Q: The target is a DUF4142 domain-containing protein from Dyadobacter, and the starting binder is a 78-residue minibinder.
Target: MLKNLVYCIILFVTGVSCSETLQRNYDRRHGTYSGDRYSRAERDRINRREDAASRSAYRRDYDRVTADDLSIRAGSGGGTGSNAQLLVQYEDMDKVGEVIIYELDVLERRWNVLLNEYKTADQTQKETISTELDQISADQITLYKAYTRIYREGKTNWPIVKRDVENTLRTVRKVADK
Starting binder: MTLRELIEKISKGIEEEFSEEEYEEFKKESNYFYYLSAKRYLKKNPDEDDEDIAFYVIMMFRKRGYPALIKILDEILK

Predicted complex (target, then binder):
Amino acid sequence: MLKNLVYCIILFVTGVSCSETLQRNYDRRHGTYSGDRYSRAERDRINRREDAASRSAYRRDYDRVTADDLSIRAGSGGGTGSNAQLLVQYEDMDKVGEVIIYELDVLERRWNVLLNEYKTADQTQKETISTELDQISADQITLYKAYTRIYREGKTNWPIVKRDVENTLRTVRKVADK
Amino acid sequence: MTLRELIEKISKGIEEEFSEEEYEEFKKESNYFYYLSAKRYLKKNPDEDDEDIAFYVIMMFRKRGYPALIKILDEILK
């Protein structure tokens, strides 16, 4: 029984999913893509396990549009402006997505603080903390839904999707600022 | 799978595999609070069929790490 619970996370035999996340962030910041094809392929495999399917599809499309921009400039001109604008839009979508990921991490830290307080709280405090934990969980689901909407709908409807996502972030931030 | 399918399977696993004592211990854990929140979300959003939300909820159950729940989850996802 317990060995079955030592499950898919032990597939990270290299020690931890947290380590892989940190390595991925370091690689992105230092631009190691240029020197490490194995690292990129391994990162794509990890991303499929950690990312929503919609974001994985988005990344493949981003790569295709980048390659097509070069080809279209050589042969067409008709698509030049739309590809360049789409790439700028994709950068903006990633920026907003990163803000969501940051806010999800903020909420998780607060969750852990409240859960530790819950363990030693009296019954009245436990009820208050339970309400706060429920709100944090609801906010996390709401933010993740906004995150997946960026990558599912943003390509064709970014101004509206961006506005809706930023409104969601604003609402969650006011609660989290306590 | 959808969040509804996930929660139904988790609820069934808890019902079938948790003793009263284990259920009382589960109610003290982080996963219990998250399980309740996911059920409440589903009540408020009965048409939720985005598999990305179910994926997120799975990740959060694993991150919060109650062993008996993780066992149920692994059986669901095998």
Where do the two meet?

A: Mostly on helices of the target. Its Leu104, Trp111, Leu115, Tyr118, Ile141 and Tyr144 offer greasy and aromatic surface. Around them lie acids (Glu108, Asp134) and bases (Arg49, Lys145, Arg152). The binder answers mainly with its helices 3 and 4 and the loop between them. Every structure here is a model, and every effect on binding is a computed interface score, not an experimental result. The starting binder is the first reference.

Q: The first mutant carries S37Q and K43E on helix 3 and Y56F on helix 4. What do the old residues do?

A: Ser37 hydrogen-bonds to the target's Asp134, Lys43 has no steady contact, and Tyr56 lies against the target's Leu104, Gln140, Ile141 and Tyr144. The predicted effect is strongly negative, so the reference stays. Phe56 keeps all four neighbors, but Gln37 trades the Asp134 bond for packing against Ser137, and Ser30 loses its hydrogen bond to Trp111. The longer Gln37 may fit poorly, though three mutations share the result.

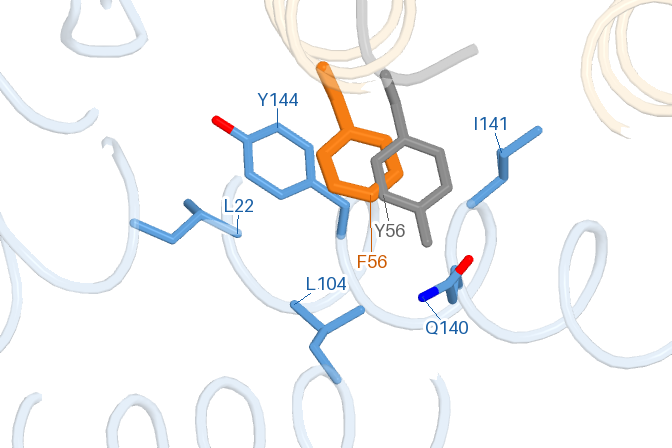
Close-up of Y56F, with the old side chain in gray, the new one in orange and the target's residues, including Leu104, Gln140, Ile141 and Tyr144, in blue. In every panel, a dashed line is a polar contact in that particular model; the text follows the consensus of the predictions, so the two can differ.

Q: What about S37Q with I53V, where helix 4 begins?

A: In the reference, Ser37 bonds to the target's Asp134, while Ile53 packs against its Ile141 and Lys145. Computed binding goes down by a wide margin, and neither mutation is kept. Gln37 now lies against Asp134 and Ser137 without the hydrogen bond, and Val53 reaches only Lys145. The smaller valine probably fills less of the space beside Ile141, but the two effects can't be separated.

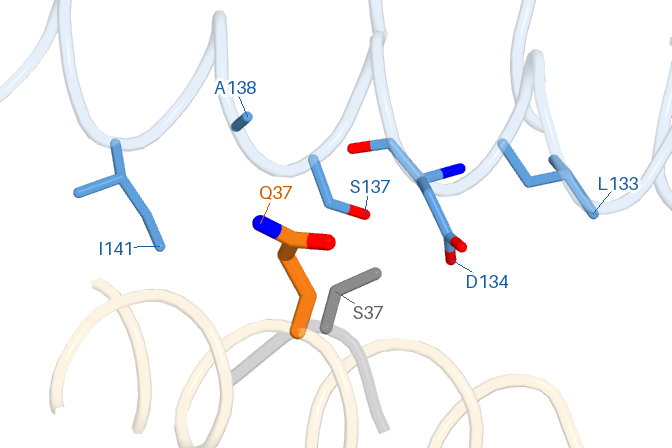
Close-up of S37Q near the target's Asp134, Ser137 and Ile141.

Q: Next, D50N in the loop, with F55I and Y56E on helix 4?

A: Asp50 forms a salt bridge with the target's Arg152. Phe55 packs on Arg49, Glu50, Asp51 and Ala52 of the target, and Tyr56 on Leu104, Gln140, Ile141 and Tyr144. This mutant is far inferior by the score, and the reference is unchanged. Asn50 does hydrogen-bond to Thr148 and Arg152, but Ile55 has only slight contact with Arg49 and Ala53, and Glu56 keeps only Tyr144. A likely reason is that a charged side chain suits the greasy ground around Ile141 badly.

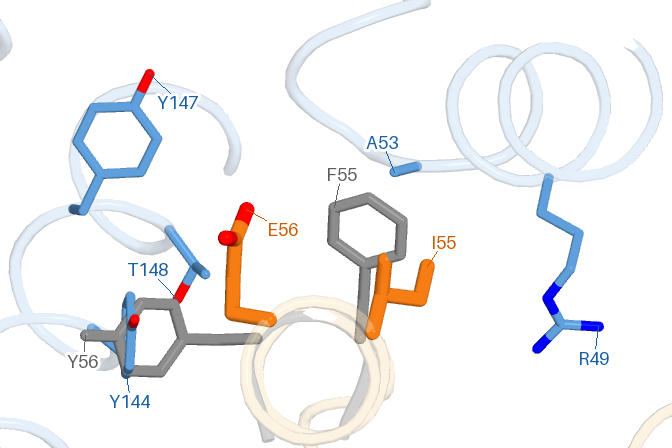
Close-up of Y56E and F55I, with the target's Arg49, Ala53, Tyr144 and Thr148 among the residues drawn.

Q: And Y41F on helix 3 with D74E on helix 5?

A: Tyr41 packs against the target's Ile141, and Asp74 touches nothing steadily. Predicted affinity falls sharply, so both mutations are dropped. The model offers no trustworthy placement for this mutant, so its new contacts can't be read. Both swaps are chemically mild, and the old contacts don't explain so large a drop.

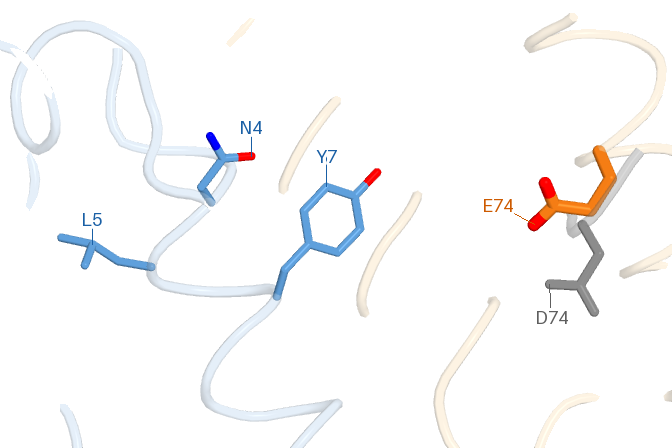
Close-up of D74E, with the target's Asn4, Leu5 and Tyr7 drawn.

Q: Then D52M on helix 4, with I70V and D74L on helix 5?

A: Asp52 hydrogen-bonds to the target's Ser54, packs on Thr148 and pairs with the charge of Arg152. The two helix 5 residues have no steady contact. The mutant is computed to be highly unfavorable, and the reference stands. Its pose is too uncertain to interpret. Methionine carries no charge, so losing the partner for Arg152 is a plausible cause, with the helix 5 mutations as possible contributors.

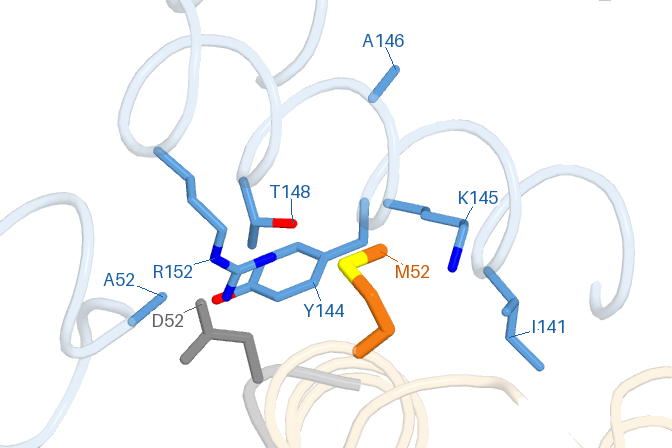
Close-up of D52M beside the target's Thr148 and Arg152, with Ile141, Tyr144 and Lys145 also drawn.

Q: Y56F again, this time with N31S on helix 3?

A: Tyr56 has the same four target neighbors as before, Leu104, Gln140, Ile141 and Tyr144, and Asn31 has no steady contact. Here the predicted effect is positive, so N31S and Y56F both enter the reference. Phe56 still packs on Gln140, Ile141 and Tyr144 but gives up Leu104. The ring may sit more easily on this greasy surface without its hydroxyl, although N31S came along and could share the credit.

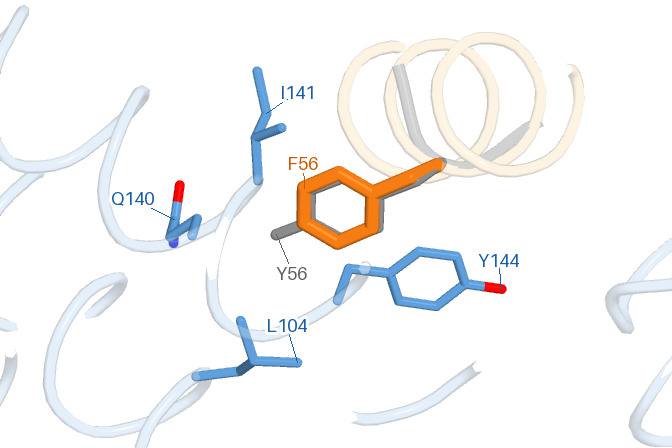
Close-up of Y56F against the target's Leu104, Gln140, Ile141 and Tyr144.

Q: On that new reference, what of S37Q with A68P on helix 5?

A: Ser37 now both hydrogen-bonds to and packs on the target's Asp134, while Ala68 has no steady contact. By the score the mutant is much inferior, and neither mutation is adopted. The predicted pose is too unsure to show what Gln37 does. Proline tends to disrupt a helix, so A68P could do harm without touching the target, but S37Q may matter too.

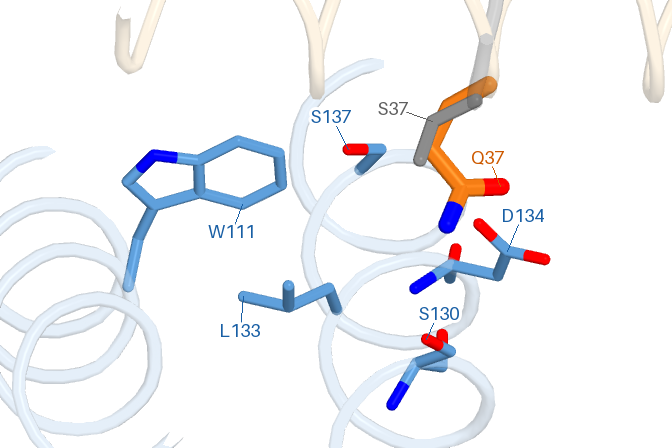
Close-up of S37Q, with the target's Trp111, Leu133, Asp134 and Ser137 drawn.

Q: How about E48D in the loop, with F56M and M59I on helix 4?

A: Glu48 forms a salt bridge with the target's Lys145, Phe56 packs on Gln140, Ile141 and Tyr144, and Met59 also rests on Tyr144. Computed binding drops heavily, leaving the reference as it was. No reliable contacts can be read from the model. Methionine lacks an aromatic ring to set against Tyr144, which may be part of the cost, but all three mutations alter a contact residue.

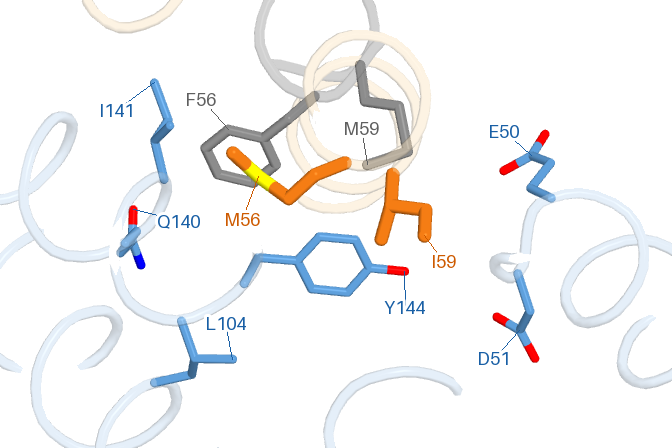
Close-up of F56M and M59I near the target's Gln140, Ile141 and Tyr144.

Q: And R40N on helix 3, together with E48D and M59G?

A: Arg40 packs on the target's Asp134 and forms a salt bridge with it. Glu48 pairs with Lys145, and Met59 packs on Tyr144. The predicted effect is severely negative, and the reference holds. The mutant's placement is again unreliable. Asparagine has no charge to offer Asp134 and glycine has no side chain to pack, so losses at both sites are likely, in unknown proportion.

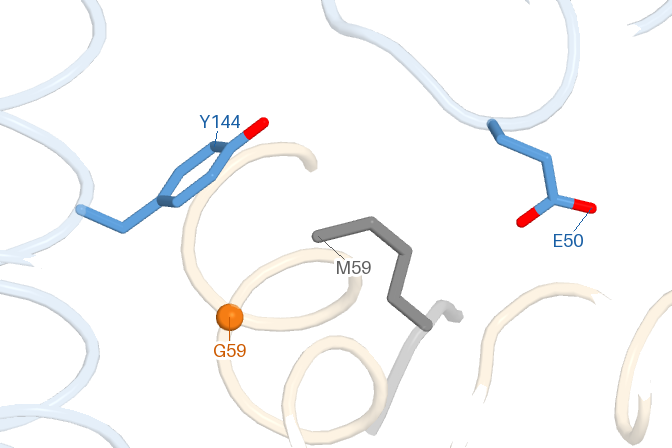
Close-up of M59G, with the target's Glu50 and Tyr144 drawn.

Q: What if S37Q comes with S19T, in a loop far from the contacts?

A: Ser19 touches nothing steadily, and Ser37 holds the target's Asp134 by a hydrogen bond and packing. Predicted affinity falls a long way, so the reference keeps both serines. The model can't place this mutant with confidence. Glutamine's extra bulk beside Asp134 is the likelier problem, though S19T isn't ruled out.

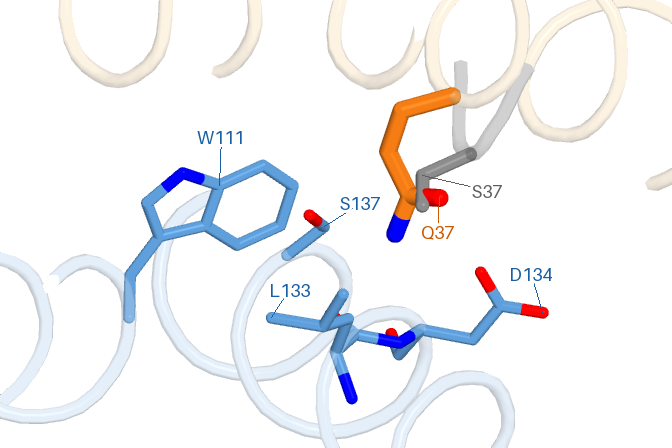
Close-up of S37Q by the target's Trp111, Leu133, Asp134 and Ser137.

Q: Y41E on helix 3, with D52G and F56D on helix 4?

A: Tyr41 packs on the target's Ile141, and Phe56 on Gln140, Ile141 and Tyr144. Asp52 packs on Ala52 and Thr148 and pairs with Arg152. The mutant is computed to be deeply unfavorable, and nothing is carried forward. Its pose can't be trusted in detail. Two new acids would face greasy Ile141 while Arg152 loses its charged partner, which plausibly hurts, but the shares are unknown.

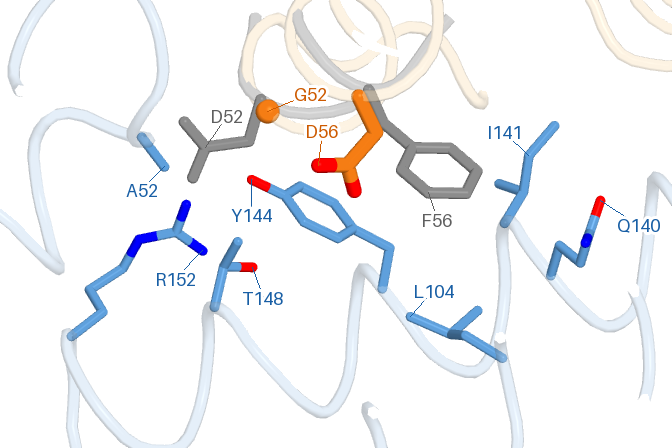
Close-up of F56D and D52G, with the target's Ile141, Tyr144, Thr148 and Arg152 among the residues drawn.

Q: Then I7M on helix 1, M60Q on helix 4 and L77E on helix 5?

A: Met60 only grazes the target's Glu108 and Gln140; Ile7 and Leu77 have no steady contact. This mutant is superior by the score, so I7M, M60Q and L77E join N31S and Y56F in the reference. Gln60 hydrogen-bonds to both Glu108 and Gln140, and Lys63 gains a salt bridge with Glu108, while Tyr34 loses its packing on Ser137. An amide plausibly suits these polar neighbors better than methionine does, but the gain belongs to the set of three.

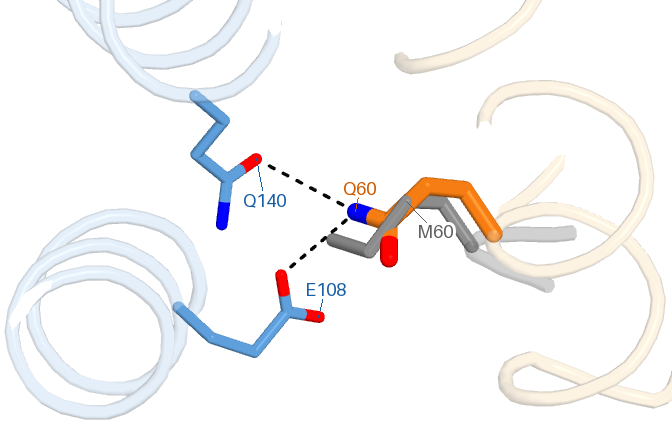
Close-up of M60Q beside the target's Glu108 and Gln140.

Q: And F55V with Q60L, both on helix 4?

A: Phe55 packs on the target's Arg49, and Gln60 hydrogen-bonds to Glu108 and Gln140. Computed binding goes down steeply, so Phe55 and Gln60 remain. Val55 and Leu60 merely brush those same residues, and Lys63 loses its salt bridge with Glu108. Some packing appears elsewhere, such as Tyr34 on Ser137 and Phe56 on Leu104. Leucine's side chain can't hydrogen-bond, which may explain part of the drop; the smaller Val55 may add to it.

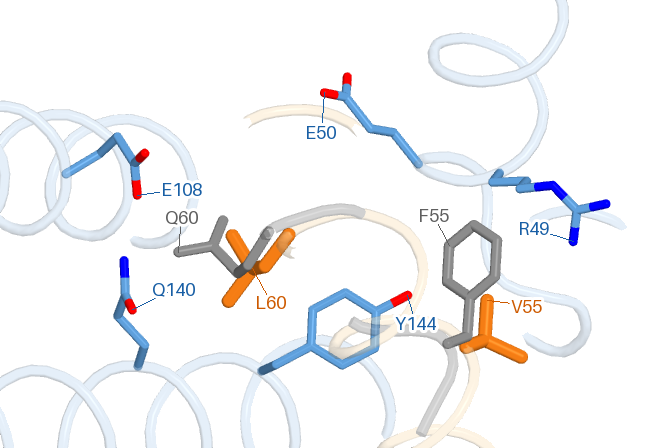
Close-up of F55V and Q60L, with the target's Arg49, Glu108 and Gln140 among the residues drawn.

Q: F33Y on helix 3, with D52Y and R64E on helix 4?

A: Phe33 packs on the target's Trp111, Leu115 and Tyr118. Asp52 touches Thr148 and pairs with Arg152, while Arg64 pairs with Glu108 and packs on Trp111. The predicted effect is strongly negative, and the reference stays. Tyr33 keeps all three neighbors, and Tyr52 packs on Thr148 and Arg152 without a salt bridge. Glu64 has only faint contact with Asn112 and Leu115. Putting an acid where Arg64 met Glu108 probably costs most, but that is not isolated.

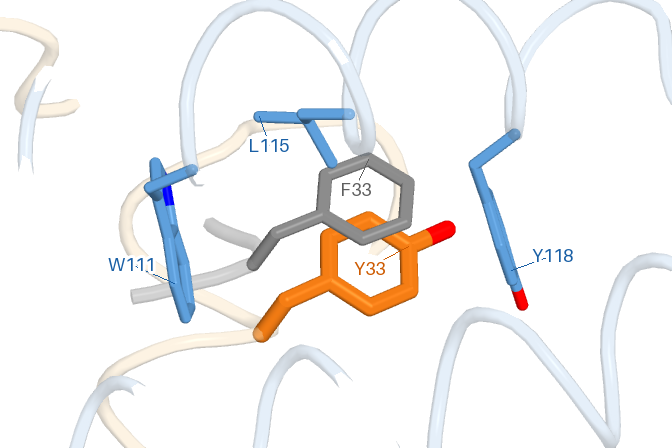
Close-up of F33Y against the target's Trp111, Leu115 and Tyr118.

Q: D52E and I53E, two neighbors on helix 4?

A: Asp52 has its Thr148 contact and its Arg152 salt bridge; Ile53 packs on the target's Ile141 and Lys145. Predicted affinity falls greatly, and both mutations are rejected. Yet Glu52 keeps the salt bridge, losing only Thr148, and Glu53 keeps its packing and adds a salt bridge with Lys145. The contacts don't account for the size of the loss.

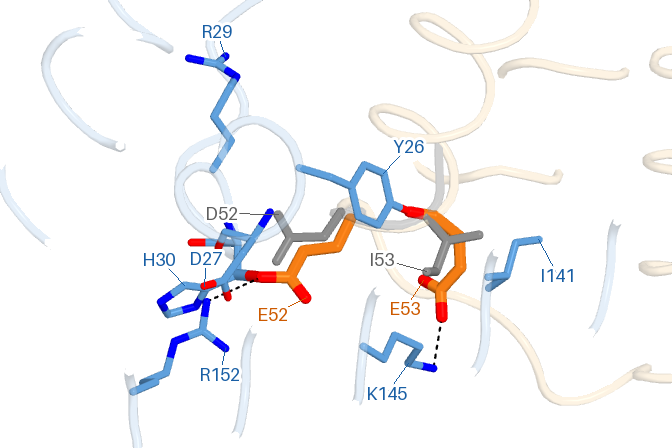
Close-up of D52E and I53E, with the target's Ile141, Lys145 and Arg152 among the residues drawn.

Q: What about Y41K with F56M?

A: Tyr41 packs on the target's Ala138 and Ile141, and Phe56 on Gln140, Ile141 and Tyr144. The mutant is far inferior by the score, so both aromatic residues stay. No dependable new contacts can be read. Both mutations remove an aromatic ring next to Ile141, a reasonable but unproven cause.

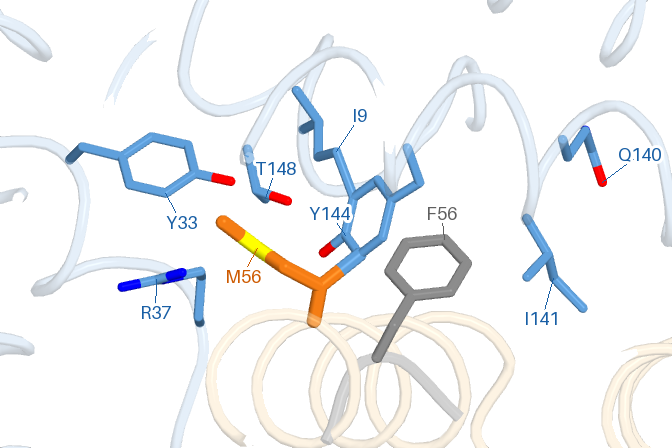
Close-up of F56M, with the target's Gln140, Ile141 and Tyr144 among the residues drawn.

Q: R40E on helix 3, R64I on helix 4 and E77L on helix 5?

A: Arg40 pairs with the target's Asp134, and Arg64 pairs with Glu108 and packs on Trp111. Glu77 has no steady contact. Computed binding goes down drastically, and the reference is kept. The binder takes up a different pose, in which Glu40 has no steady contact and Ile64 just skims the target's Tyr33. Losing two positive charges that faced acids is the probable cause, with E77L an unresolved extra.

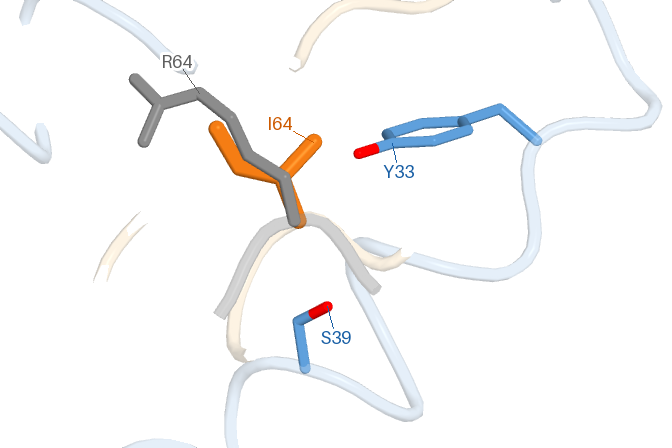
Close-up of R64I, with the target's Tyr33 and Ser39 drawn.

Q: And D50S in the loop with R62L on helix 4?

A: Asp50 lightly touches the target's Lys145 and Arg152, and Arg62 packs on Tyr38. The mutant is computed to be unfavorable, a clear loss but a smaller one than most, and the reference stays. Neither Ser50 nor Leu62 makes steady contact. The lost packing on Tyr38 may matter more than the already weak Asp50 contact, but the pair was changed together.

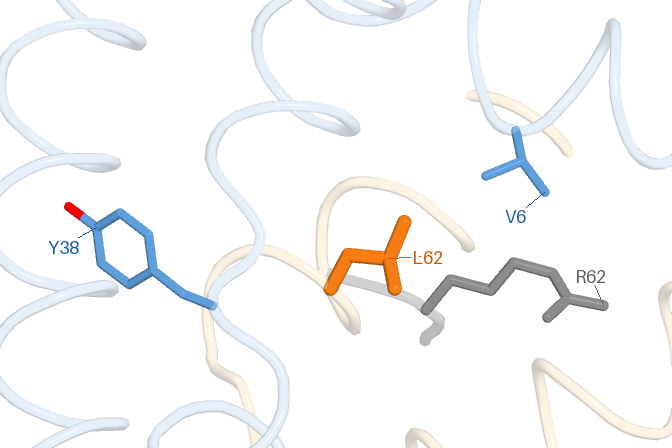
Close-up of R62L, with the target's Val6 and Tyr38 drawn.

Q: Which design is best overall, then?

A: The reference with I7M, N31S, Y56F, M60Q and L77E, which is far superior to the starting binder by the score.
Final binder: MTLRELMEKISKGIEEEFSEEEYEEFKKESSYFYYLSAKRYLKKNPDEDDEDIAFFVIMQFRKRGYPALIKILDEIEK

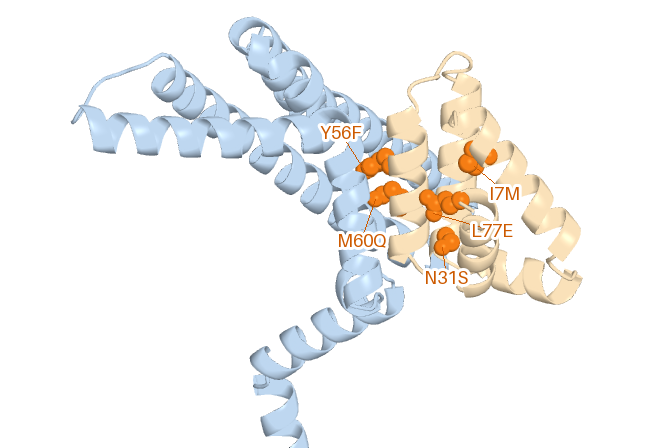
The whole final complex, with the target in pale blue, the binder in pale orange and the side chains that differ from the start as orange spheres.

Q: So what does this target want from a binder?

A: The predictions favor an aromatic and greasy core ringed by matched charges. Phe33 covers the target's Trp111, Leu115 and Tyr118. Phe56 and Tyr41 lie by Ile141, and every mutant replacing either ring with an acid, lysine or methionine scores much lower. Even Y41F appears in a poor mutant, so tyrosine is the safer choice there. Ile53, Phe55 and Met59 also look worth keeping, since their tested replacements all sit in losing sets.

For charge, the predictions favor Arg40 facing Asp134, Arg64 and Lys63 facing Glu108, Glu48 facing Lys145, and Asp52 facing Arg152. Position 60 favors a polar side chain such as glutamine, able to bond to Glu108 and Gln140. Position 37 favors small serine: glutamine there accompanies a large loss every time, whatever its partners.

What to avoid is acids facing Glu108 or Asp134, charge against Ile141, and probably proline in helix 5. A salt bridge alone is no guarantee, as D52E with I53E shows. Because the mutations always came in groups, these are leanings for each position, not isolated effects.